# Notebook: an antibody Fv against a HicA-related toxin-antitoxin protein

## The starting design and how it sat

The target was a HicA-related toxin-antitoxin protein from Hyphomicrobiales, possibly one domain of it. The binder was an antibody Fv, with a heavy chain (HC) and a light chain (LC). Every structure here is modelled, and every effect is a computed interface score that no experiment has confirmed. Binder residues carry a chain label and are numbered sequentially along each chain; residues without a label belong to the target.

Target sequence: MPLPGEDAGAPVPMSSKRLEKMRTNPRNDWTIEDIVKVCRDLGMNCHRPSSGSHYTVSSGFLVGALTVPYKRPIKPVYIRQLVSLADAHVRASSGGAGE

Starting design, HC then LC: VH: EVQLQQSGAELVKPGASVKLSCKASGYTFTRSYMHWVKQRPGRGLEWIGRIIPLNGNTKYNEKFKSKATLTVDKPSSTAYMQLSSLTSEDSAVYYCARSTYYNPQDIAYWGQGTTLTVSS VL: QAVVTQESALTTSPGETVTLTCRSSTGAIDEADYANWVQEKPDHLFTGLIGGISNRLPGVPARFSGSLIGNKAALTITGAQTEDEAIYFCALSYDEQWVFGGGTKLTVL

Backbone model:
């Protein structure tokens, strides 16, 4: 008998080709829209500022957030921080499967 | 099949508290967010807040911060909303709604609603 | 406080294409506003249709699609059916605070 608790639809992918491109090329011409798309791919949150020039990237499964200036191009330091946060998010959202 | 089964209608007096429940089945309870929404006739929908069952973290609409308290019981896959210091303005239908897996901003599945009537 | 505005009512006919719109008082809607579309049928039957602007949610018929049109989020029903007669709500996420529009009553005659 199959275990209950699975989503009714197709599983949401836990991978992002854009994230992998960011990992290998953090100096590329990345935009805040690219960051939003990565967050969408992985189930992370990216929120428009109520004022100011910074977006907030976070995960409901992690403590803390990344604050990213929206000025194009996004500096590589923020892209590397996004990659690190995304990797932690993927691990945390798996709920320790197999442990 | 995903189901959100909400508790039955409540008739309560002003000043009391009530705890509404939303029992989830057909999915992994800890892999999505649970939202709560208020509906009054002619007033549309108001988002109350959400809870993340995996870790218990909550976020509230500022309007409801002192009114509503969201909790979960992971063993029973049940989300709860307690409403305190009830007034006639709290008379409404209340819904739980869950996000899809991994997309906390996609609100897909809704419960059948619980009618709360606050009457002296 | 953000206000989300929708048409109060629209009328269409079976087989027609109809577009419902959703506007934010704070400015143009984009991907970070995560527009959702939700259908309410009698009695209090709510079904999520679209999340994240354009993501069709599980079990939703292909005739429903979401998009951005100008500064607005849009729900398009391509080939409306009589069973699509309902109230349609738009919701926007504003710094993880959700705000619903007033709903559009769609009549299919």

In the modelled pose, the heavy chain covered two target loops. HC Arg31 and HC Arg98 formed salt bridges with Glu6 and Asp7, while HC Ile52 and HC Leu54 lay against Phe61. Deeper in CDR-H3, HC Asp106 formed a salt bridge with Arg40. The light chain worked around Arg48, where LC Asp30 and LC Asp33 both formed salt bridges, and LC Tyr34 sat against Cys46.

## HC N103I / LC G51R

This design paired a CDR-H3 replacement with one in the light-chain framework, and it came out behind in the prediction. HC Asn103 and LC Gly51 had each made only marginal contact with Arg40, and HC Ile103 and LC Arg51 did little more. The pose shifted, however, and HC Asp106 lost its salt bridge with Arg40. That lost charge pairing is a likely reason for the drop, though the two replacements cannot be separated. The working design stayed as it was.

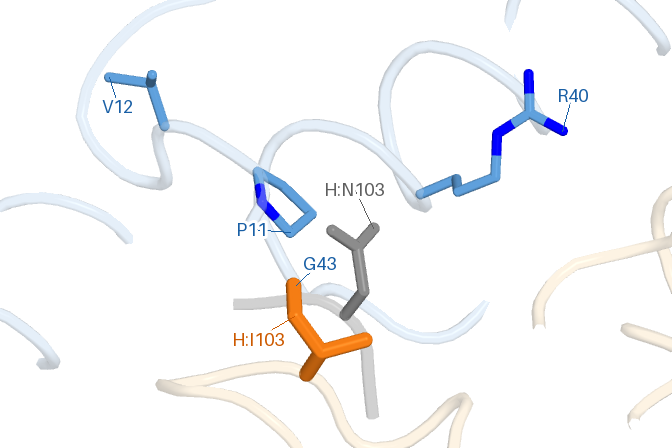
Close-up of HC N103I, with the old side chain in gray, the new one in orange and target residues Pro11, Val12, Arg40 and Gly43 in blue. Here and below, any dashes link polar atoms that lie close in one sampled model; the discussion ignores those that don't recur across predictions.

## HC T30Y / HC I52E

These replacements, in CDR-H1 and CDR-H2, were strongly disfavored by the calculation. HC Thr30 had no steady contact to lose, but HC Ile52 had rested against Gly60 and Phe61. The prediction did not settle on a reliable pose for the variant, so its new contacts cannot be read. One plausible reason is that HC Glu52 put a charge where a greasy side chain had met an aromatic ring. Neither replacement was kept.

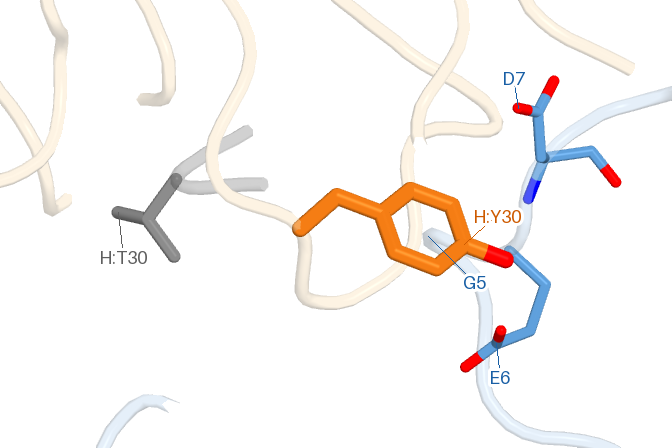
Close-up of HC T30Y, with the variant laid onto the earlier design's pose and target residues Gly5, Glu6 and Asp7 drawn.

## HC Y101S

This single replacement in CDR-H3 left the prediction essentially level with the working design. HC Tyr101 had lain against Glu6 and Asp7, with its backbone hydrogen-bonded to Asp7. The much smaller HC Ser101 gave up the ring contacts but formed a side-chain hydrogen bond to Asp7. That new bond may have offset the lost contact area. With no clear gain, HC Tyr101 stayed.

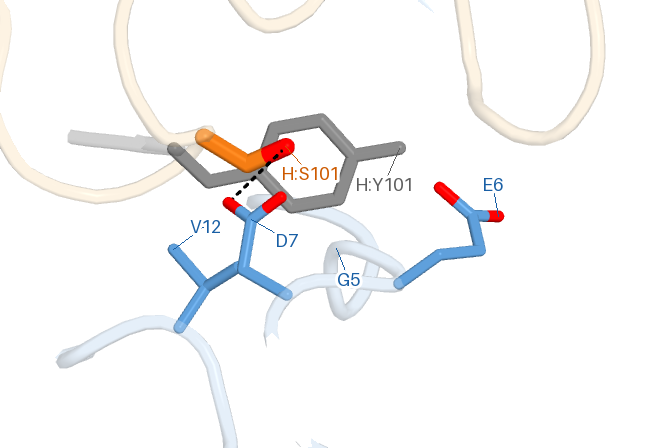
Close-up of HC Y101S, with target residues Gly5, Glu6, Asp7 and Val12 drawn.

## LC D33T

This replacement in CDR-L1 was favored by the calculation, and LC Thr33 was carried forward. LC Asp33 had formed a salt bridge with Arg48; LC Thr33 simply rested against that residue. Losing a salt bridge would not normally be expected to help, but LC Asp30 still supplied a negative charge to Arg48, so the second acid may have been dispensable. Elsewhere, HC Asn103 and HC Gln105 gained hydrogen bonds to Arg40.

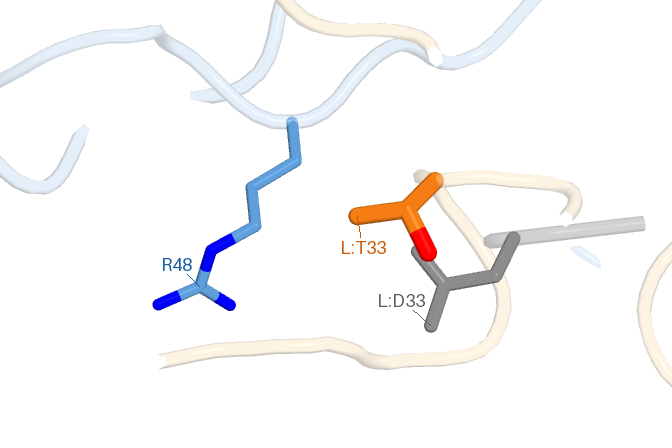
Close-up of LC D33T, with target residue Arg48 drawn.

## HC Y27F / HC T28H

Made together at the start of CDR-H1, these replacements outperformed the working design in silico, and both were carried forward. Neither HC Tyr27 nor HC Thr28 had held a steady target contact. HC Phe27 and HC His28 both settled against Glu6, joined there by HC Val2, while HC Arg31 now reached Phe61 and the backbone of Ser93. The added contact around Glu6 probably helped, but the pair was never split, so neither replacement can claim the gain.

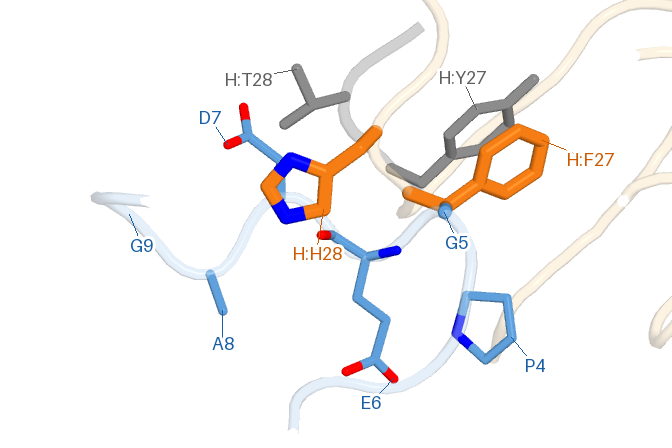
Close-up of HC Y27F and HC T28H, with target residues Pro4, Gly5, Glu6, Asp7, Ala8 and Gly9 drawn.

## LC A32I / LC Y34K

This CDR-L1 pair fell far behind in the prediction. LC Ala32 had fitted against His47, Arg48 and Tyr55, with a backbone-to-backbone hydrogen bond to Arg48; LC Ile32 kept Tyr55 but lost that bond. LC Tyr34 had lain against Val36, Arg40, Cys46 and His47, whereas LC Lys34 only grazed Met44. A likely reason is that lysine offers no aromatic ring and adds positive charge near Arg40. The pose also shifted, and the working design was retained.

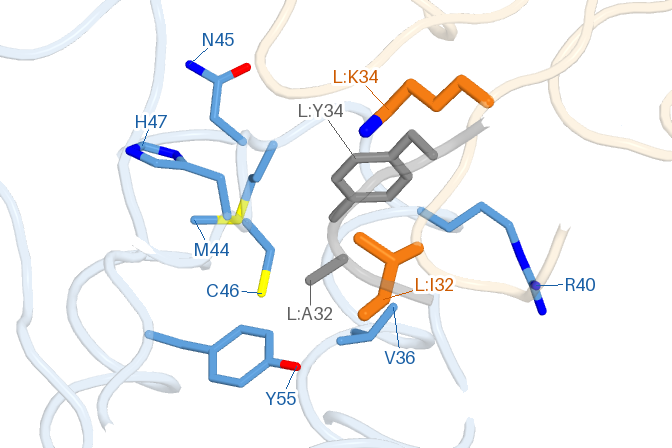
Close-up of LC A32I and LC Y34K, with target residues Val36, Arg40, Met44, Asn45, Cys46, His47 and Tyr55 drawn.

## HC N55D / HC N57D

Two asparagines in CDR-H2 became aspartates, and the design underperformed badly in silico. The side chain of HC Asn55 had hydrogen-bonded to the backbone of Gly60, while HC Asn57 had only skirted that glycine. Neither aspartate held a steady contact, and HC Ile52 also came away from Gly60 and Phe61. Swapping a neutral amide for a negative charge at HC 55 may have cost the hydrogen bond. Both asparagines remained.

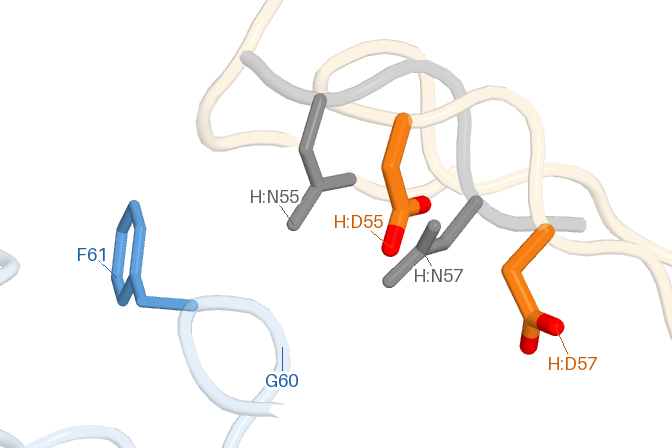
Close-up of HC N55D and HC N57D, with target residues Gly60 and Phe61 drawn.

## HC I52V

Shortening this CDR-H2 side chain made no real difference to the prediction. HC Ile52 and HC Val52 both rested against Gly60 and Phe61. The two are similar branched, greasy side chains, which probably explains the tie. HC Ile52 stayed in the working design.

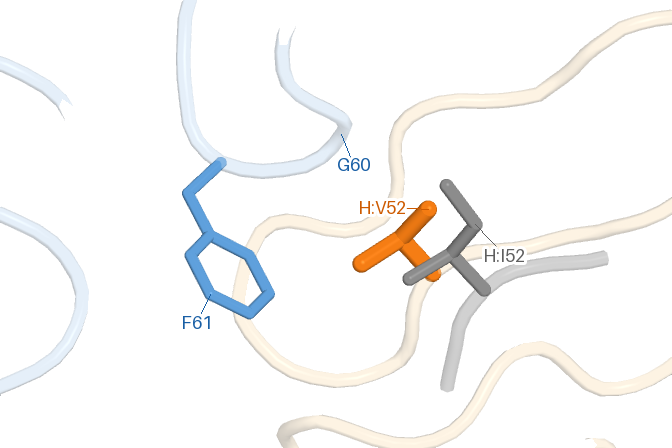
Close-up of HC I52V, with target residues Gly60 and Phe61 drawn.

## HC F27T / LC D30R

With one replacement in CDR-H1 and one in CDR-L1, this design was heavily disfavored by the calculation. HC Phe27 had lain against Glu6; HC Thr27 found no steady contact. LC Asp30 had formed a salt bridge with Arg48 and a hydrogen bond to Tyr55, and LC Arg30 kept neither. Placing arginine where an acid had faced Arg48 swaps attraction for repulsion, a probable contributor. The pose shifted, so the two effects remain tangled, and neither replacement was adopted.

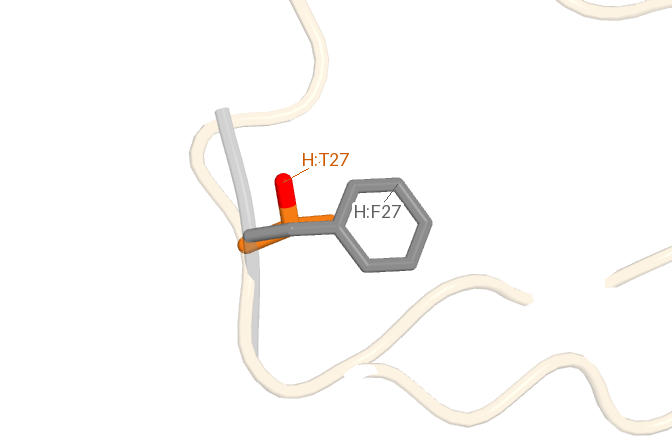
Close-up of HC F27T, with the old binder laid onto the new pose; no target residue is close enough to be drawn.

## HC F27Y / LC Y34N

This design restored the original tyrosine at HC 27 and shortened LC Tyr34; it came out far behind in the prediction. HC Tyr27 lost the contact with Glu6. LC Asn34 kept the hydrogen bond to the backbone of Cys46 but not the broad contact with Val36, Arg40, Cys46 and His47. The missing aromatic ring at LC 34 is a plausible reason, although the pose shifted and HC 27 changed too. The working design stood.

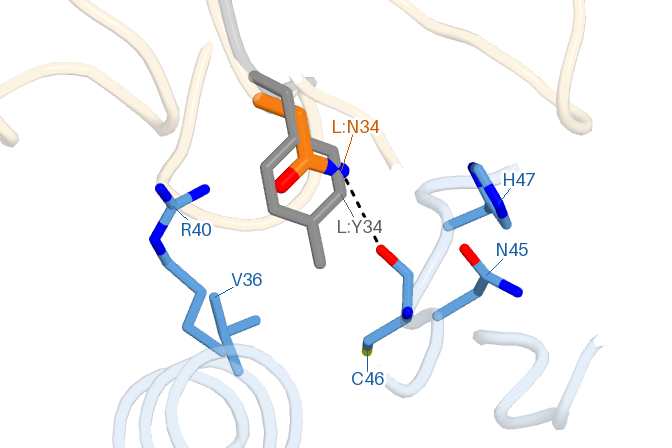
Close-up of LC Y34N, with target residues Val36, Arg40, Asn45, Cys46 and His47 drawn.

## HC F27E / HC I52S

Here two greasy heavy-chain side chains became polar, and the design was strongly disfavored by the calculation. HC Glu27 left Glu6 and ended up near Asp7, a like charge. HC Ser52 lost the contact with Gly60 and Phe61 that HC Ile52 had made. Repulsion at one site and lost greasy contact at the other could both have contributed. Neither replacement went forward.

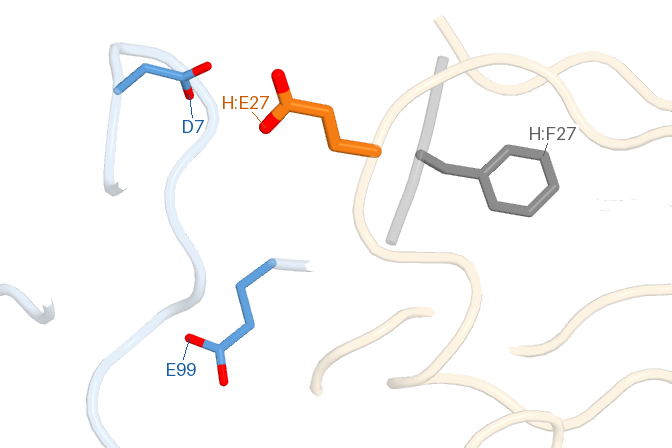
Close-up of HC F27E, with the old binder laid onto the new pose and target residues Asp7 and Glu99 drawn.

## LC D30G / LC D95P

Removing one acid from CDR-L1 and another from CDR-L3 left this design far behind in silico. LC Gly30 made no steady contact in place of the salt bridge with Arg48. LC Asp95 had hydrogen-bonded to Arg48 and Ser50 and rested against Pro49; LC Pro95 touched only His47. Neither new residue has an acidic side chain, which likely explains much of the loss. The pose shifted, and both aspartates were retained.

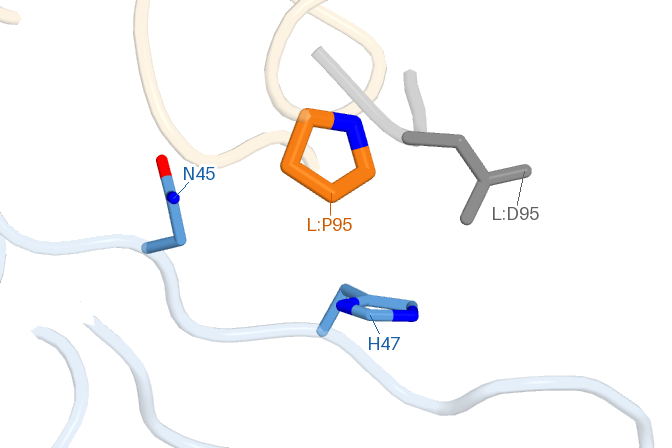
Close-up of LC D95P, with the old binder laid onto the new pose and target residues Asn45 and His47 drawn.

## LC S93L

This lone CDR-L3 replacement came out behind in the prediction. LC Ser93 had hydrogen-bonded to His47, while LC Leu93 made only slight contact with Arg48. Leucine's side chain cannot form a hydrogen bond, a simple candidate reason. Contacts made by HC Val2, HC Arg31 and HC Tyr33 were also lost. LC Ser93 stayed.

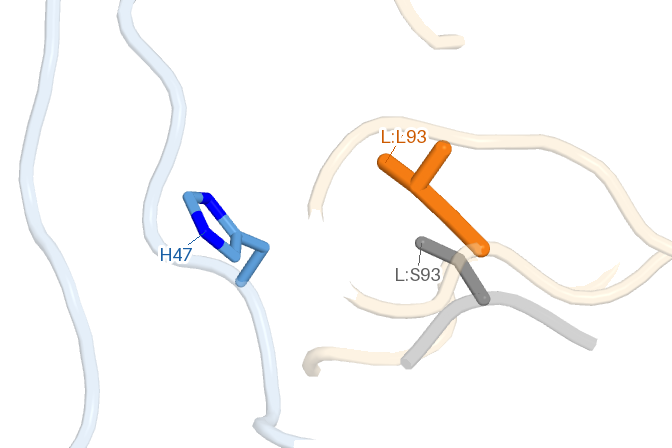
Close-up of LC S93L, with target residue His47 drawn.

## LC D95W

Tested alone, this CDR-L3 replacement underperformed by a wide margin in silico. LC Trp95 still lay against Pro49, added contact with Ser50 and hydrogen-bonded to the backbone of Arg48. It did not keep the hydrogen bonds LC Asp95 had made to Ser50. The large ring apparently could not stand in for a compact acid. LC Asp95 remained.

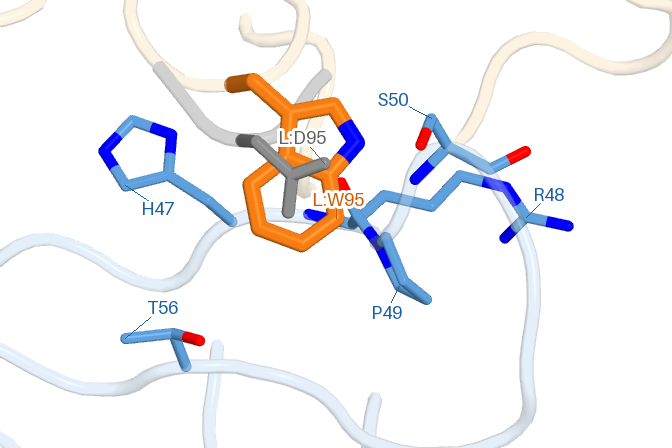
Close-up of LC D95W, with target residues His47, Arg48, Pro49, Ser50 and Thr56 drawn.

## LC T33I

This replacement revisited CDR-L1 and was disfavored by the calculation. LC Thr33 and LC Ile33 both rested against Arg48, so the direct contact does not explain the result. Nearby, LC Ala32 lost its backbone-to-backbone hydrogen bond with Arg48, and LC Asp30 lost some of its contact there. The bulkier, wholly greasy side chain may have disturbed its neighbors. LC Thr33 was kept.

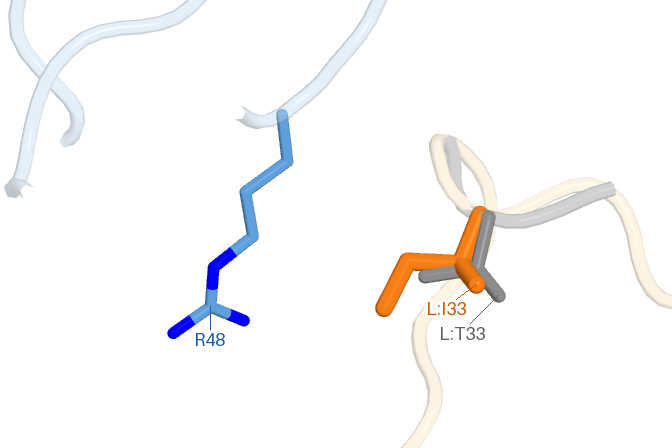
Close-up of LC T33I, with target residue Arg48 drawn.

## HC N57D / HC R98V

This pair, in CDR-H2 and CDR-H3, came out behind in the prediction. HC Asn57 had only brushed Gly60, and HC Arg98, which paired with Asp7 in the starting design, no longer held a steady contact in the working design. Neither replacement made one either. The pose shifted and HC Asn103 lost contact with Arg40, but the contacts at the two edited positions do not explain the drop. Both original residues stayed.

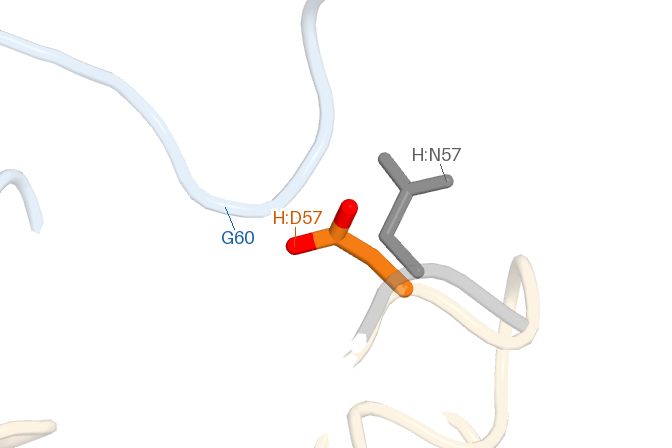
Close-up of HC N57D, with target residue Gly60 drawn.

## The design that stood at the end

The best design carried three replacements from the start: HC Y27F, HC T28H and LC D33T. It outperformed the starting design by a large margin in silico, and its interface was predicted with confidence.

Final design, HC then LC: VH: EVQLQQSGAELVKPGASVKLSCKASGFHFTRSYMHWVKQRPGRGLEWIGRIIPLNGNTKYNEKFKSKATLTVDKPSSTAYMQLSSLTSEDSAVYYCARSTYYNPQDIAYWGQGTTLTVSS VL: QAVVTQESALTTSPGETVTLTCRSSTGAIDEATYANWVQEKPDHLFTGLIGGISNRLPGVPARFSGSLIGNKAALTITGAQTEDEAIYFCALSYDEQWVFGGGTKLTVL

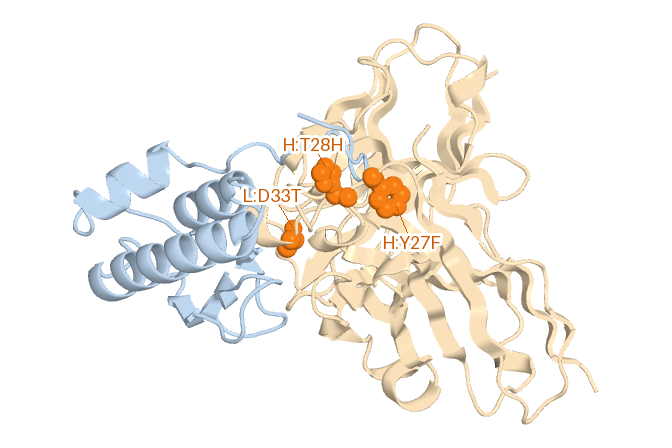
The whole final complex, with the target in pale blue, the binder in pale orange and the side chains that differ from the start shown as orange spheres.

## What this target wants from a binder

The predictions favor a light chain that treats Arg48 and its surroundings as a polar, positively charged site. LC 95 is the clearest case: aspartate was far ahead of tryptophan tested alone, and proline also failed in a pair. An acid at LC 30 looks valuable too, though glycine and arginine were tried there only alongside other replacements. At LC 33, threonine was preferred to both aspartate and isoleucine, so neither more charge nor more grease helped. LC 93 favored a small hydrogen-bonding serine over leucine near His47. LC 34 appears to want tyrosine's broad ring against Val36, Arg40, Cys46 and His47, since lysine and asparagine both fared badly, each in a pair.

On the heavy chain, HC 52 should be a branched, greasy residue facing Gly60 and Phe61. Isoleucine and valine were equivalent, while glutamate and serine appeared only in failing pairs. HC 55 probably prefers asparagine, with the same kind of doubt. Phenylalanine at HC 27 and histidine at HC 28 suited Glu6 as a pair; later changes at HC 27 all fell far behind, but never alone. HC 101 tolerated either tyrosine or serine. HC Asp106, never varied, offers Arg40 an opposite charge worth preserving.

What the predictions advise against is positive charge facing Arg40 or Arg48, negative charge near Asp7, and bulk or grease where a small polar side chain already fits.